Shaping a minibinder to the surface of HigB1

The surface this binder covers on HigB1, a probable endoribonuclease from Mycobacterium tuberculosis, is made of helices and a neighbouring loop, with aromatic and aliphatic side chains set among polar and charged ones. The binder is a helical miniprotein of 84 residues. Every structure and binding effect here comes from computation, not experiment.

Target sequence: MPPPDPAAMGTWKFFRASVDGRPVFKKEFDKLPDQARAALIVLMQRYLVGDLAAGSIKPIRGDILELRWHEANNHFRVLFFRWGQHPVALTAFYKNQQKTPKTKIETALDRQKIWKRAFGDTPPI

Starting binder: MTEKEIEKLGWAVLELGDKYDPPVIYLLFVYLFALENGGEETEEKKRKAREAFEELKEENPKPSGETKKVMKKLVEVIKKYLKR

Co-folded model of the target and the binder:
């Protein structure tokens, strides 16, 4: 049986400002309610295998993408970007409206720059 | 599984993918299948999950620590959904 093509799949990376930095994304993610964390973690895994429904991902600004989930009027988001084949989760948050706050977008853009400075513009080969 | 258990297992699988190359990605298929119900695509996902789990075992013949805990939990899930 031919093996899967590992170059077609990436793994999630989680924002920290340096190689030995604090787990900034994880701390934000842990503040979300249990239901949202469970739903988002499943969506993150489905993203890796190409099994997401349309509308789960939305482009926001530049290379920043938004992974989306909601329950009633409570909206939960993960902002990320593609670093080669690897999605890098930059920030996670709750909002009570559909529009993504400008401050969260600015945070994601700043963290993307910090990530690239610390880890490179593209992942190592 | 409870929501907390789903999140804990899913997070552990994601962290393994961050530390280990491709075999852990196949665990993602197993996790996804455990959270989805039947339908025609279910049989293909069962086959892929079985193949991924066998490859993970071949890549990690003597797992330790957190990897061992994740693999044990996945065995429990696999037995529930993937009959031989």
């Amino acid at each position: 049986m031919p093996p899967p093509d590992p170059a077609a799949m990436g793994t999630w990376k989680f924002f920290r400002a340096s190689v030995d930095g604090r787990p900034v994304f994880k701390k934000e993610f842990d503040k979300l309610p249990d239901q949202a964390r469970a739903a988002l973690i499943v969506l993150m895994q489905r993203y890796l295998v190409g099994d997401l429904a349309a509308g789960s991902i939305k482009p926001i600004r530049g290379d920043i993408l938004e992974l989306r989930w909601h329950e009633a009027n409570n909206h939960f988001r993960v902002l990320f970007f593609r670093w080669g084949q690897h999605p890098v989760a930059l920030t996670a948050f709750y909002k009570n409206q559909q529009k993504t706050p400008k401050t969260k977008i600015e945070t994601a853009l700043d963290r993307q720059k910090i990530w690239k400075r610390a880890f490179g513009d593209t992942p190592p080969i | 599984m409870t929501e907390k258990e789903i999140e804990k297992l899913g997070w552990a699988v994601l962290e393994l993918g961050d530390k280990y190359d491709p075999p852990v990605i196949y665990l993602l298929f197993v996790y996804l299948f455990a959270l989805e119900n039947g339908g025609e695509e279910t049989e293909e996902k069962k086959r892929k999950a079985r193949e991924a789990f066998e490859e993970l075992k071949e890549e990690n013949p003597k797992p330790s620590g957190e990897t061992k805990k994740v693999m044990k939990k996945l065995v429990e899930v696999i037995k529930k959904y993937l009959k031989r």

At the start, the binder's first helix makes the steady contacts. Its W11 lies against target F14, K26, F29 and I41, and its L14 against target W12, F14, I41 and Q45. Binder E7 and D18 form salt bridges with target R37 and K13, respectively. Each variant makes replacements in the parent sequence, meaning the best binder so far, and is compared with it.

What happens with E3->K, Y26->L and L32->I together? Predicted binding is reduced, and the parent sequence stays. Binder E3 rests on target Q35 beforehand, while the other two positions, in the second helix, have no stable contact. The variant cannot be placed reliably on the target, so the cause remains open.

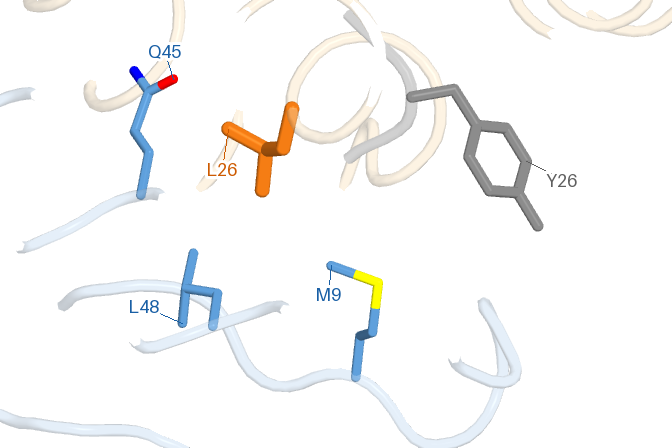
Y26->L near target M9, Q45 and L48, with the old binder overlaid on the new pose, the old side chain gray, the new one orange and target residues blue. Only one of the repeated predictions is pictured each time, with dashes for its possible hydrogen bonds; some don't hold up in repeat predictions, and the text doesn't count them.

How do L28->A and Y31->V in the second helix fare with K45->T in the third? They are predicted to weaken binding. None of the original residues touches the target steadily, yet the binding pose becomes uncertain. All three side chains shrink, which may loosen the binder's own packing.

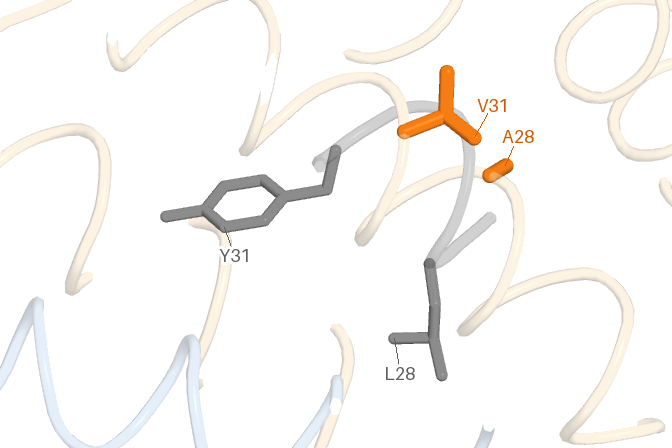
L28->A and Y31->V, with the old binder overlaid on the new pose and no target residue near enough to draw.

What about Y26->N alone? It probably underperforms in silico and is not kept. The asparagine reaches target Q45 and L48, but the pose shifts. Binder D18 trades its salt bridge with target K13 for one with R16, and binder G10 loses its backbone hydrogen bond to target Q45.

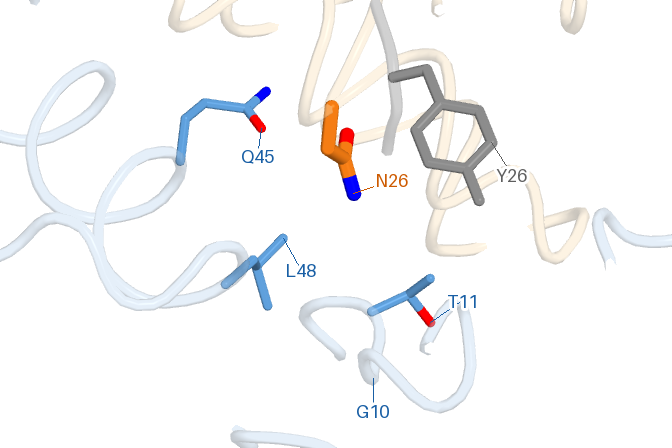
Y26->N in overlaid poses, with target G10, T11, Q45 and L48.

What do three threonines, G10->T, G17->T and L28->T, do? Predicted binding is greatly reduced, with no dependable pose. In the parent sequence, binder G10 hydrogen-bonds to target Q45 and binder G17 grazes target T11. A branched side chain may not fit where the helix comes so close, though no replacement is tested separately here.

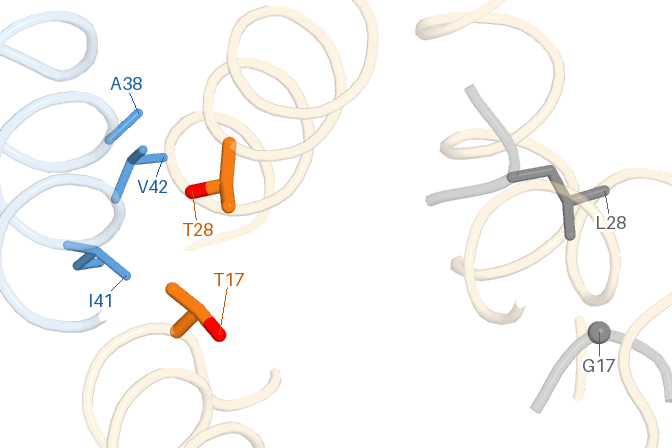
L28->T and G17->T in overlaid poses, with target A38, I41 and V42.

And W11->G, D18->W and I25->Y? This variant is expected to reduce affinity sharply, and its placement is unresolved. It removes both the indole that covers the target's hydrophobic patch and the carboxylate paired with target K13. Either loss could matter, as could extra bulk at binder position 25, which previously has no steady contact.

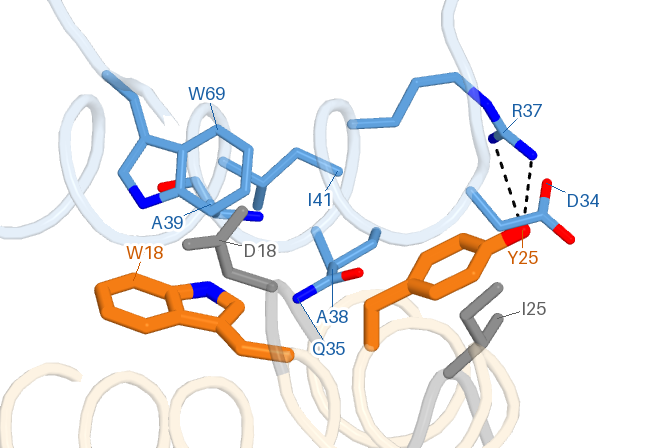
D18->W and I25->Y in overlaid poses, with target residues including D34, R37, I41 and W69.

What follows from P22->I, A34->K and E58->K? Predicted binding is greatly improved, and this becomes the parent sequence. Where alanine has no lasting contact, binder K34 reaches from the second helix to form a salt bridge with target D51. Binder loop residue 22 only brushes the target, at P6 before and T11 after, but nearby binder D18 gains a backbone hydrogen bond to target K13, and binder P23 settles on target T11. Binder K58 has no steady partner. The new charge pair and a better-seated loop are both plausible contributors.

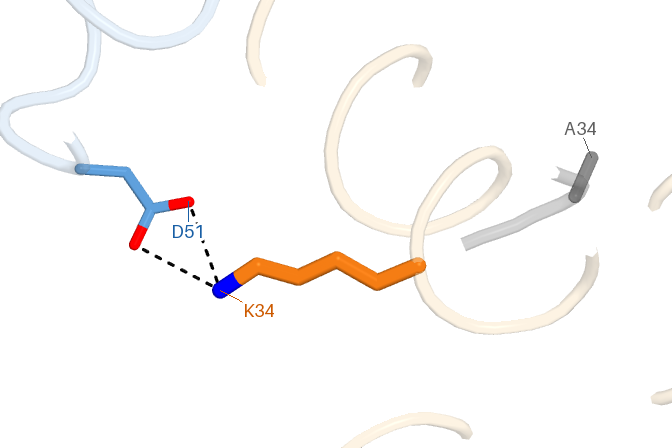
A34->K in overlaid poses, with target D51.

How does the second helix take V30->W? The replacement is predicted to weaken binding. Valine now sits against target Q45, R46 and V49, whereas tryptophan leaves Q45 and reaches D51. Binder G10 and V13 also lose hold of target Q45, suggesting that the large ring disturbs the fit around it.

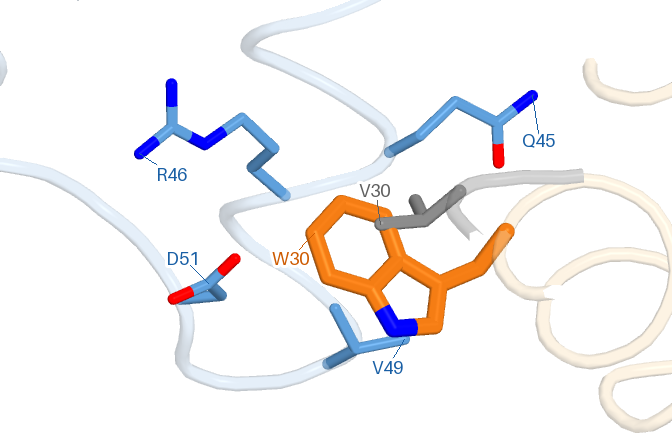
V30->W with target Q45, R46, V49 and D51.

What of two amides, V13->N and D21->Q? Predicted binding is essentially unchanged, so the parent sequence stays. Binder N13 exchanges packing on target Q45 for a hydrogen bond, while loop residue 21 still only skims the target. Binder D18 loses its backbone hydrogen bond to target K13, perhaps offsetting any gain.

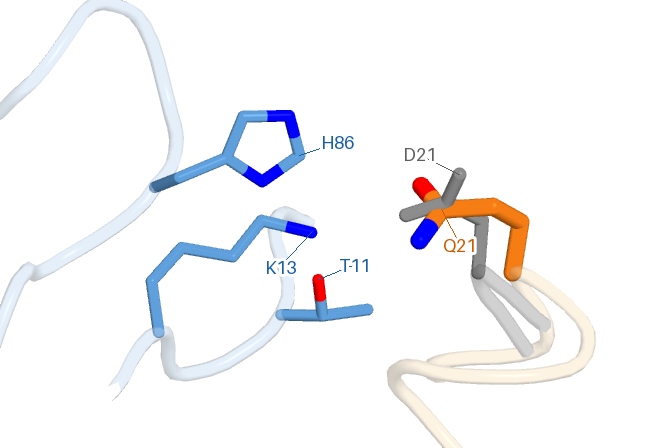
D21->Q with target T11, K13 and H86.

What does G17->F do by itself? It underperforms severely in silico, leaving no trustworthy pose. Binder G17 makes a backbone hydrogen bond to target T11 in the parent sequence. That close approach probably leaves no room for a phenyl ring.

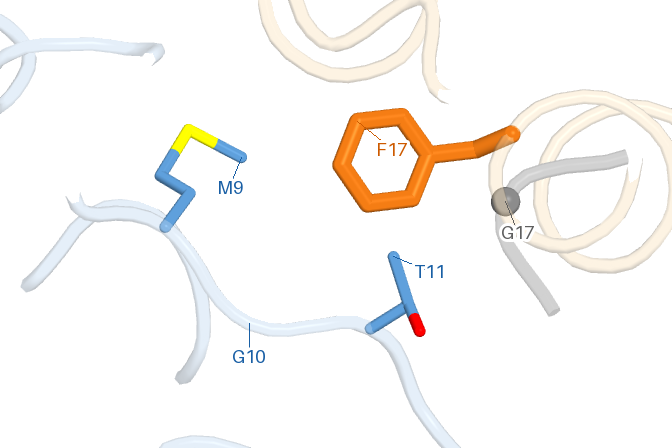
G17->F with target M9, G10 and T11.

How does Y26->N fare in the current parent sequence? Predicted binding is slightly improved, and the replacement is carried forward. Here the tyrosine touches target M9, T11, Q45 and L48 and hydrogen-bonds to the backbone of W12. Asparagine keeps only Q45 and L48, while binder D18 adds a salt bridge to target R16, which may compensate. The same replacement can evidently behave differently once other positions change.

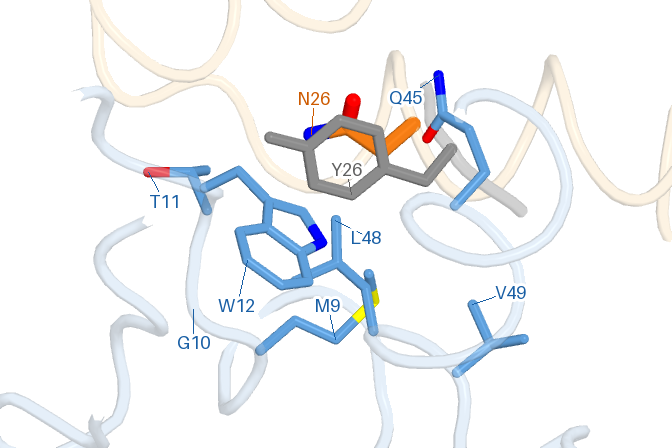
Y26->N with target residues including M9, T11, W12, Q45 and L48.

What comes of pairing E3->K with F33->Y? The pair is expected to reduce affinity. Either ring at binder position 33 lies on target V42, but the lysine gives up the glutamate's contacts with target Q35 and A38. Binder I6 also leaves target A38 and V42, so the start of the first helix may be less well seated.

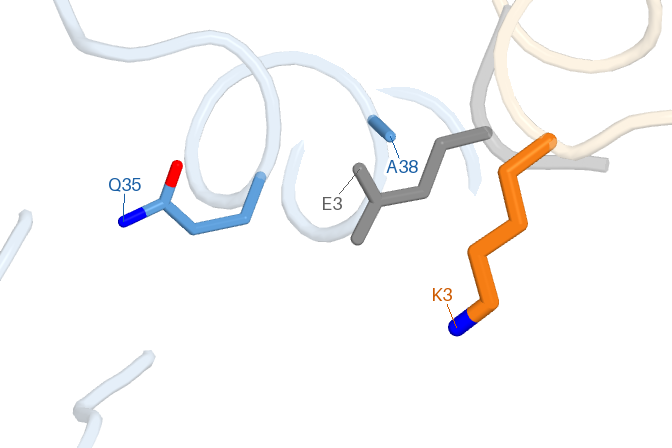
E3->K with target Q35 and A38.

And a smaller side chain, V30->A? Predicted binding is greatly reduced. Alanine retains target V49 but no longer reaches Q45, and binder I6 again loses target A38 and V42. Together with the tryptophan result, this suggests a space suited to valine's size.

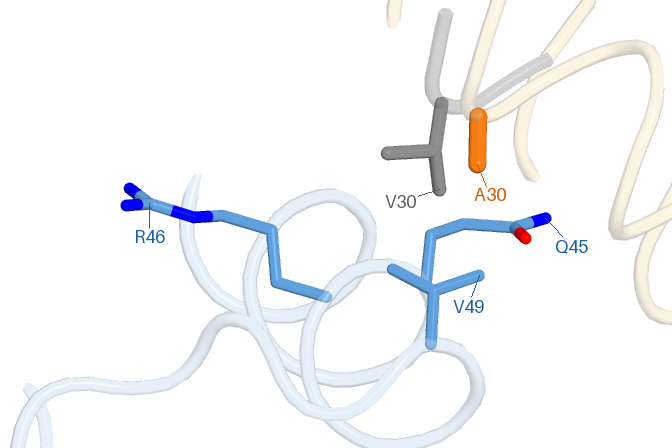
V30->A with target Q45, R46 and V49.

What does one extra methylene, N26->Q, change? This variant underperforms in silico. Glutamine touches target L48 but not Q45, and binder P23 comes off target T11. Since the larger tyrosine does reach Q45 in a closely related sequence, geometry seems more important than size alone.

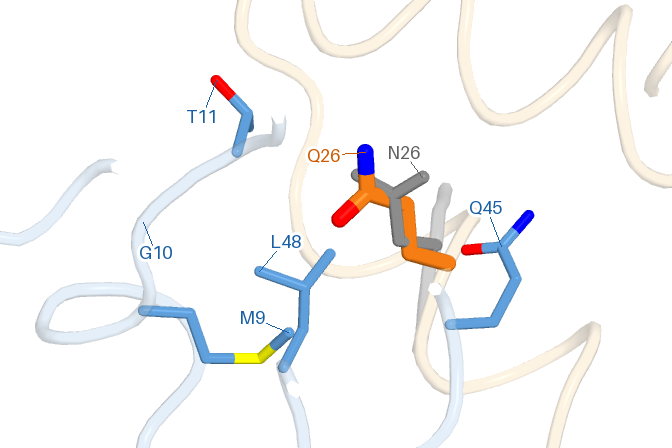
N26->Q with target M9, G10, T11, Q45 and L48.

How do L27->R and E76->K compare? They are predicted to strengthen binding, and both join the parent sequence. Binder R27 keeps leucine's contact with target V49, plausibly through its aliphatic stem, but drops target M9. Binder position 76, in the fourth helix, has no steady contact either way. Neither makes a new salt bridge to the target, and the contacts do not explain the gain.

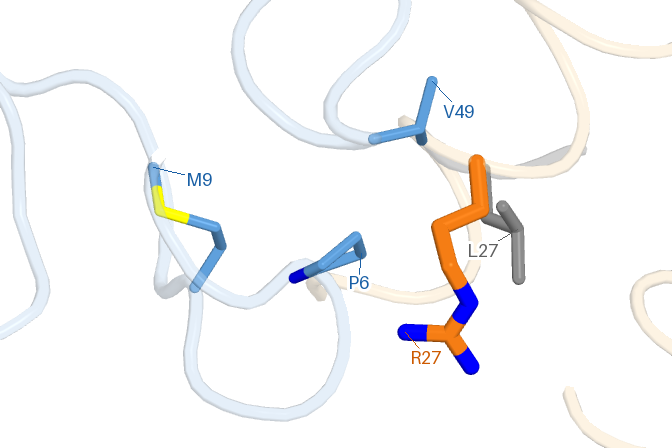
L27->R with target P6, M9 and V49.

What about F33->Y on its own? Predicted binding is about unchanged, and phenylalanine stays. Both rings cover target V42, so the added hydroxyl appears tolerated without contributing much.

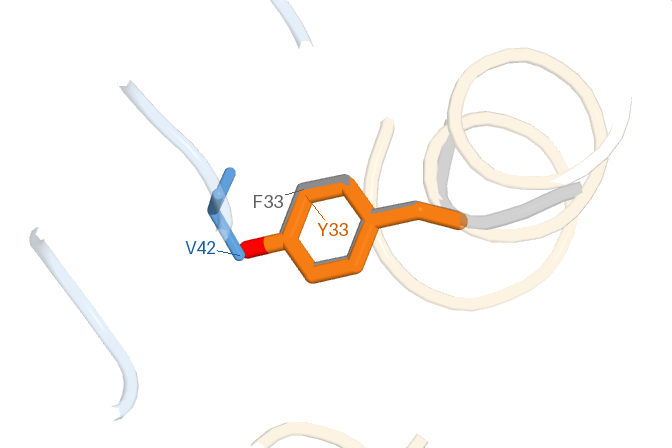
F33->Y with target V42.

And F33->A at the same position? It is expected to reduce affinity greatly. Alanine loses target V42 and finds no other stable partner. The ring, which tyrosine preserves, probably matters because it buries this hydrophobic spot.

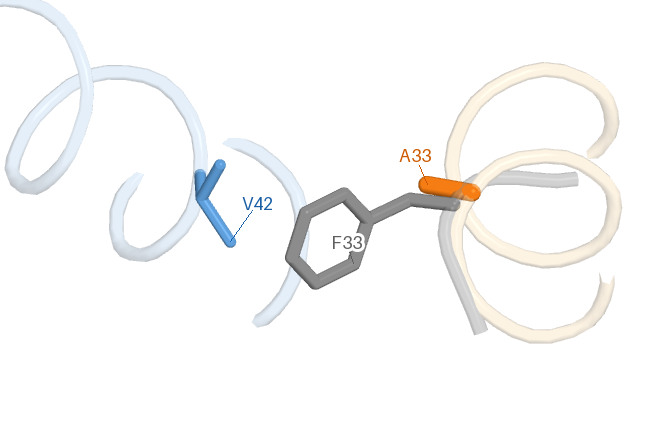
F33->A with target V42.

What happens when E3->K comes with L74->M? Predicted binding is roughly unchanged, and neither is kept. Lysine retains target D34 and Q35, adds A38 and removes a close pairing of negative charges with D34. Binder position 74 has no steady contact before or after. Relieving that repulsion brings no evident benefit in this combination.

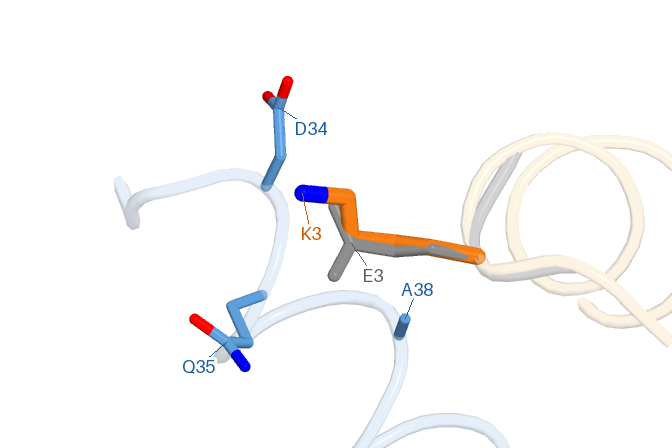
E3->K with target D34, Q35 and A38.

How do L14->W and P23->N fare? The variant underperforms by a wide margin in silico. Tryptophan meets the same target residues as leucine: W12, F14, I41, M44 and Q45. Binder N23 trades proline's contact with target T11 for target G10 and a hydrogen bond to the M9 backbone. The contacts alone do not explain the drop, though crowding at position 14 or losing proline's rigidity might.

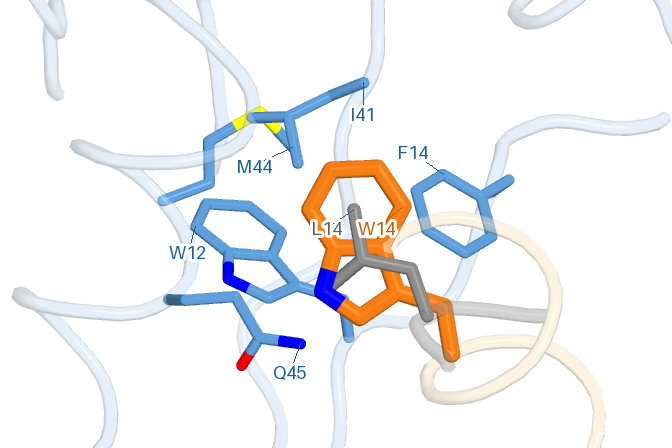
L14->W with target W12, F14, I41, M44 and Q45.

The best design overall carries P22->I, Y26->N, L27->R, A34->K, E58->K and E76->K. It far outperforms the start in silico, and its interface is modelled with confidence.

Final binder: MTEKEIEKLGWAVLELGDKYDIPVINRLFVYLFKLENGGEETEEKKRKAREAFEELKKENPKPSGETKKVMKKLVKVIKKYLKR

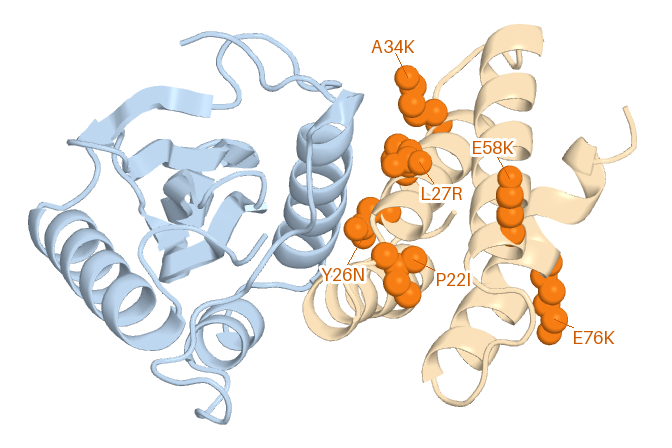
The whole final complex, with the target pale blue, the binder pale orange and side chains that differ from the start as orange spheres.

For this surface, the predictions favor a first helix that lays tryptophan at 11 and leucine at 14 on the patch around target F14 and I41, with isoleucine at 6 beside target A38 and V42. They favor glycine at binder 17, and probably at 10, where backbone hydrogen bonds form with target T11 and Q45. Aspartate at binder 18 pairs with target K13 and R16.

On the binder's second helix, they favor valine at 30 against target Q45, R46 and V49, an aromatic ring at 33 over target V42 and, narrowly and depending on context, asparagine at 26. Lysine at 34, facing target D51, and arginine at 27 belong to favored combinations, although neither is tested alone. The clearest things to avoid, by these predictions, are bulk at binder 17, a much larger or smaller residue at 30, the longer amide at 26 and loss of the ring at 33.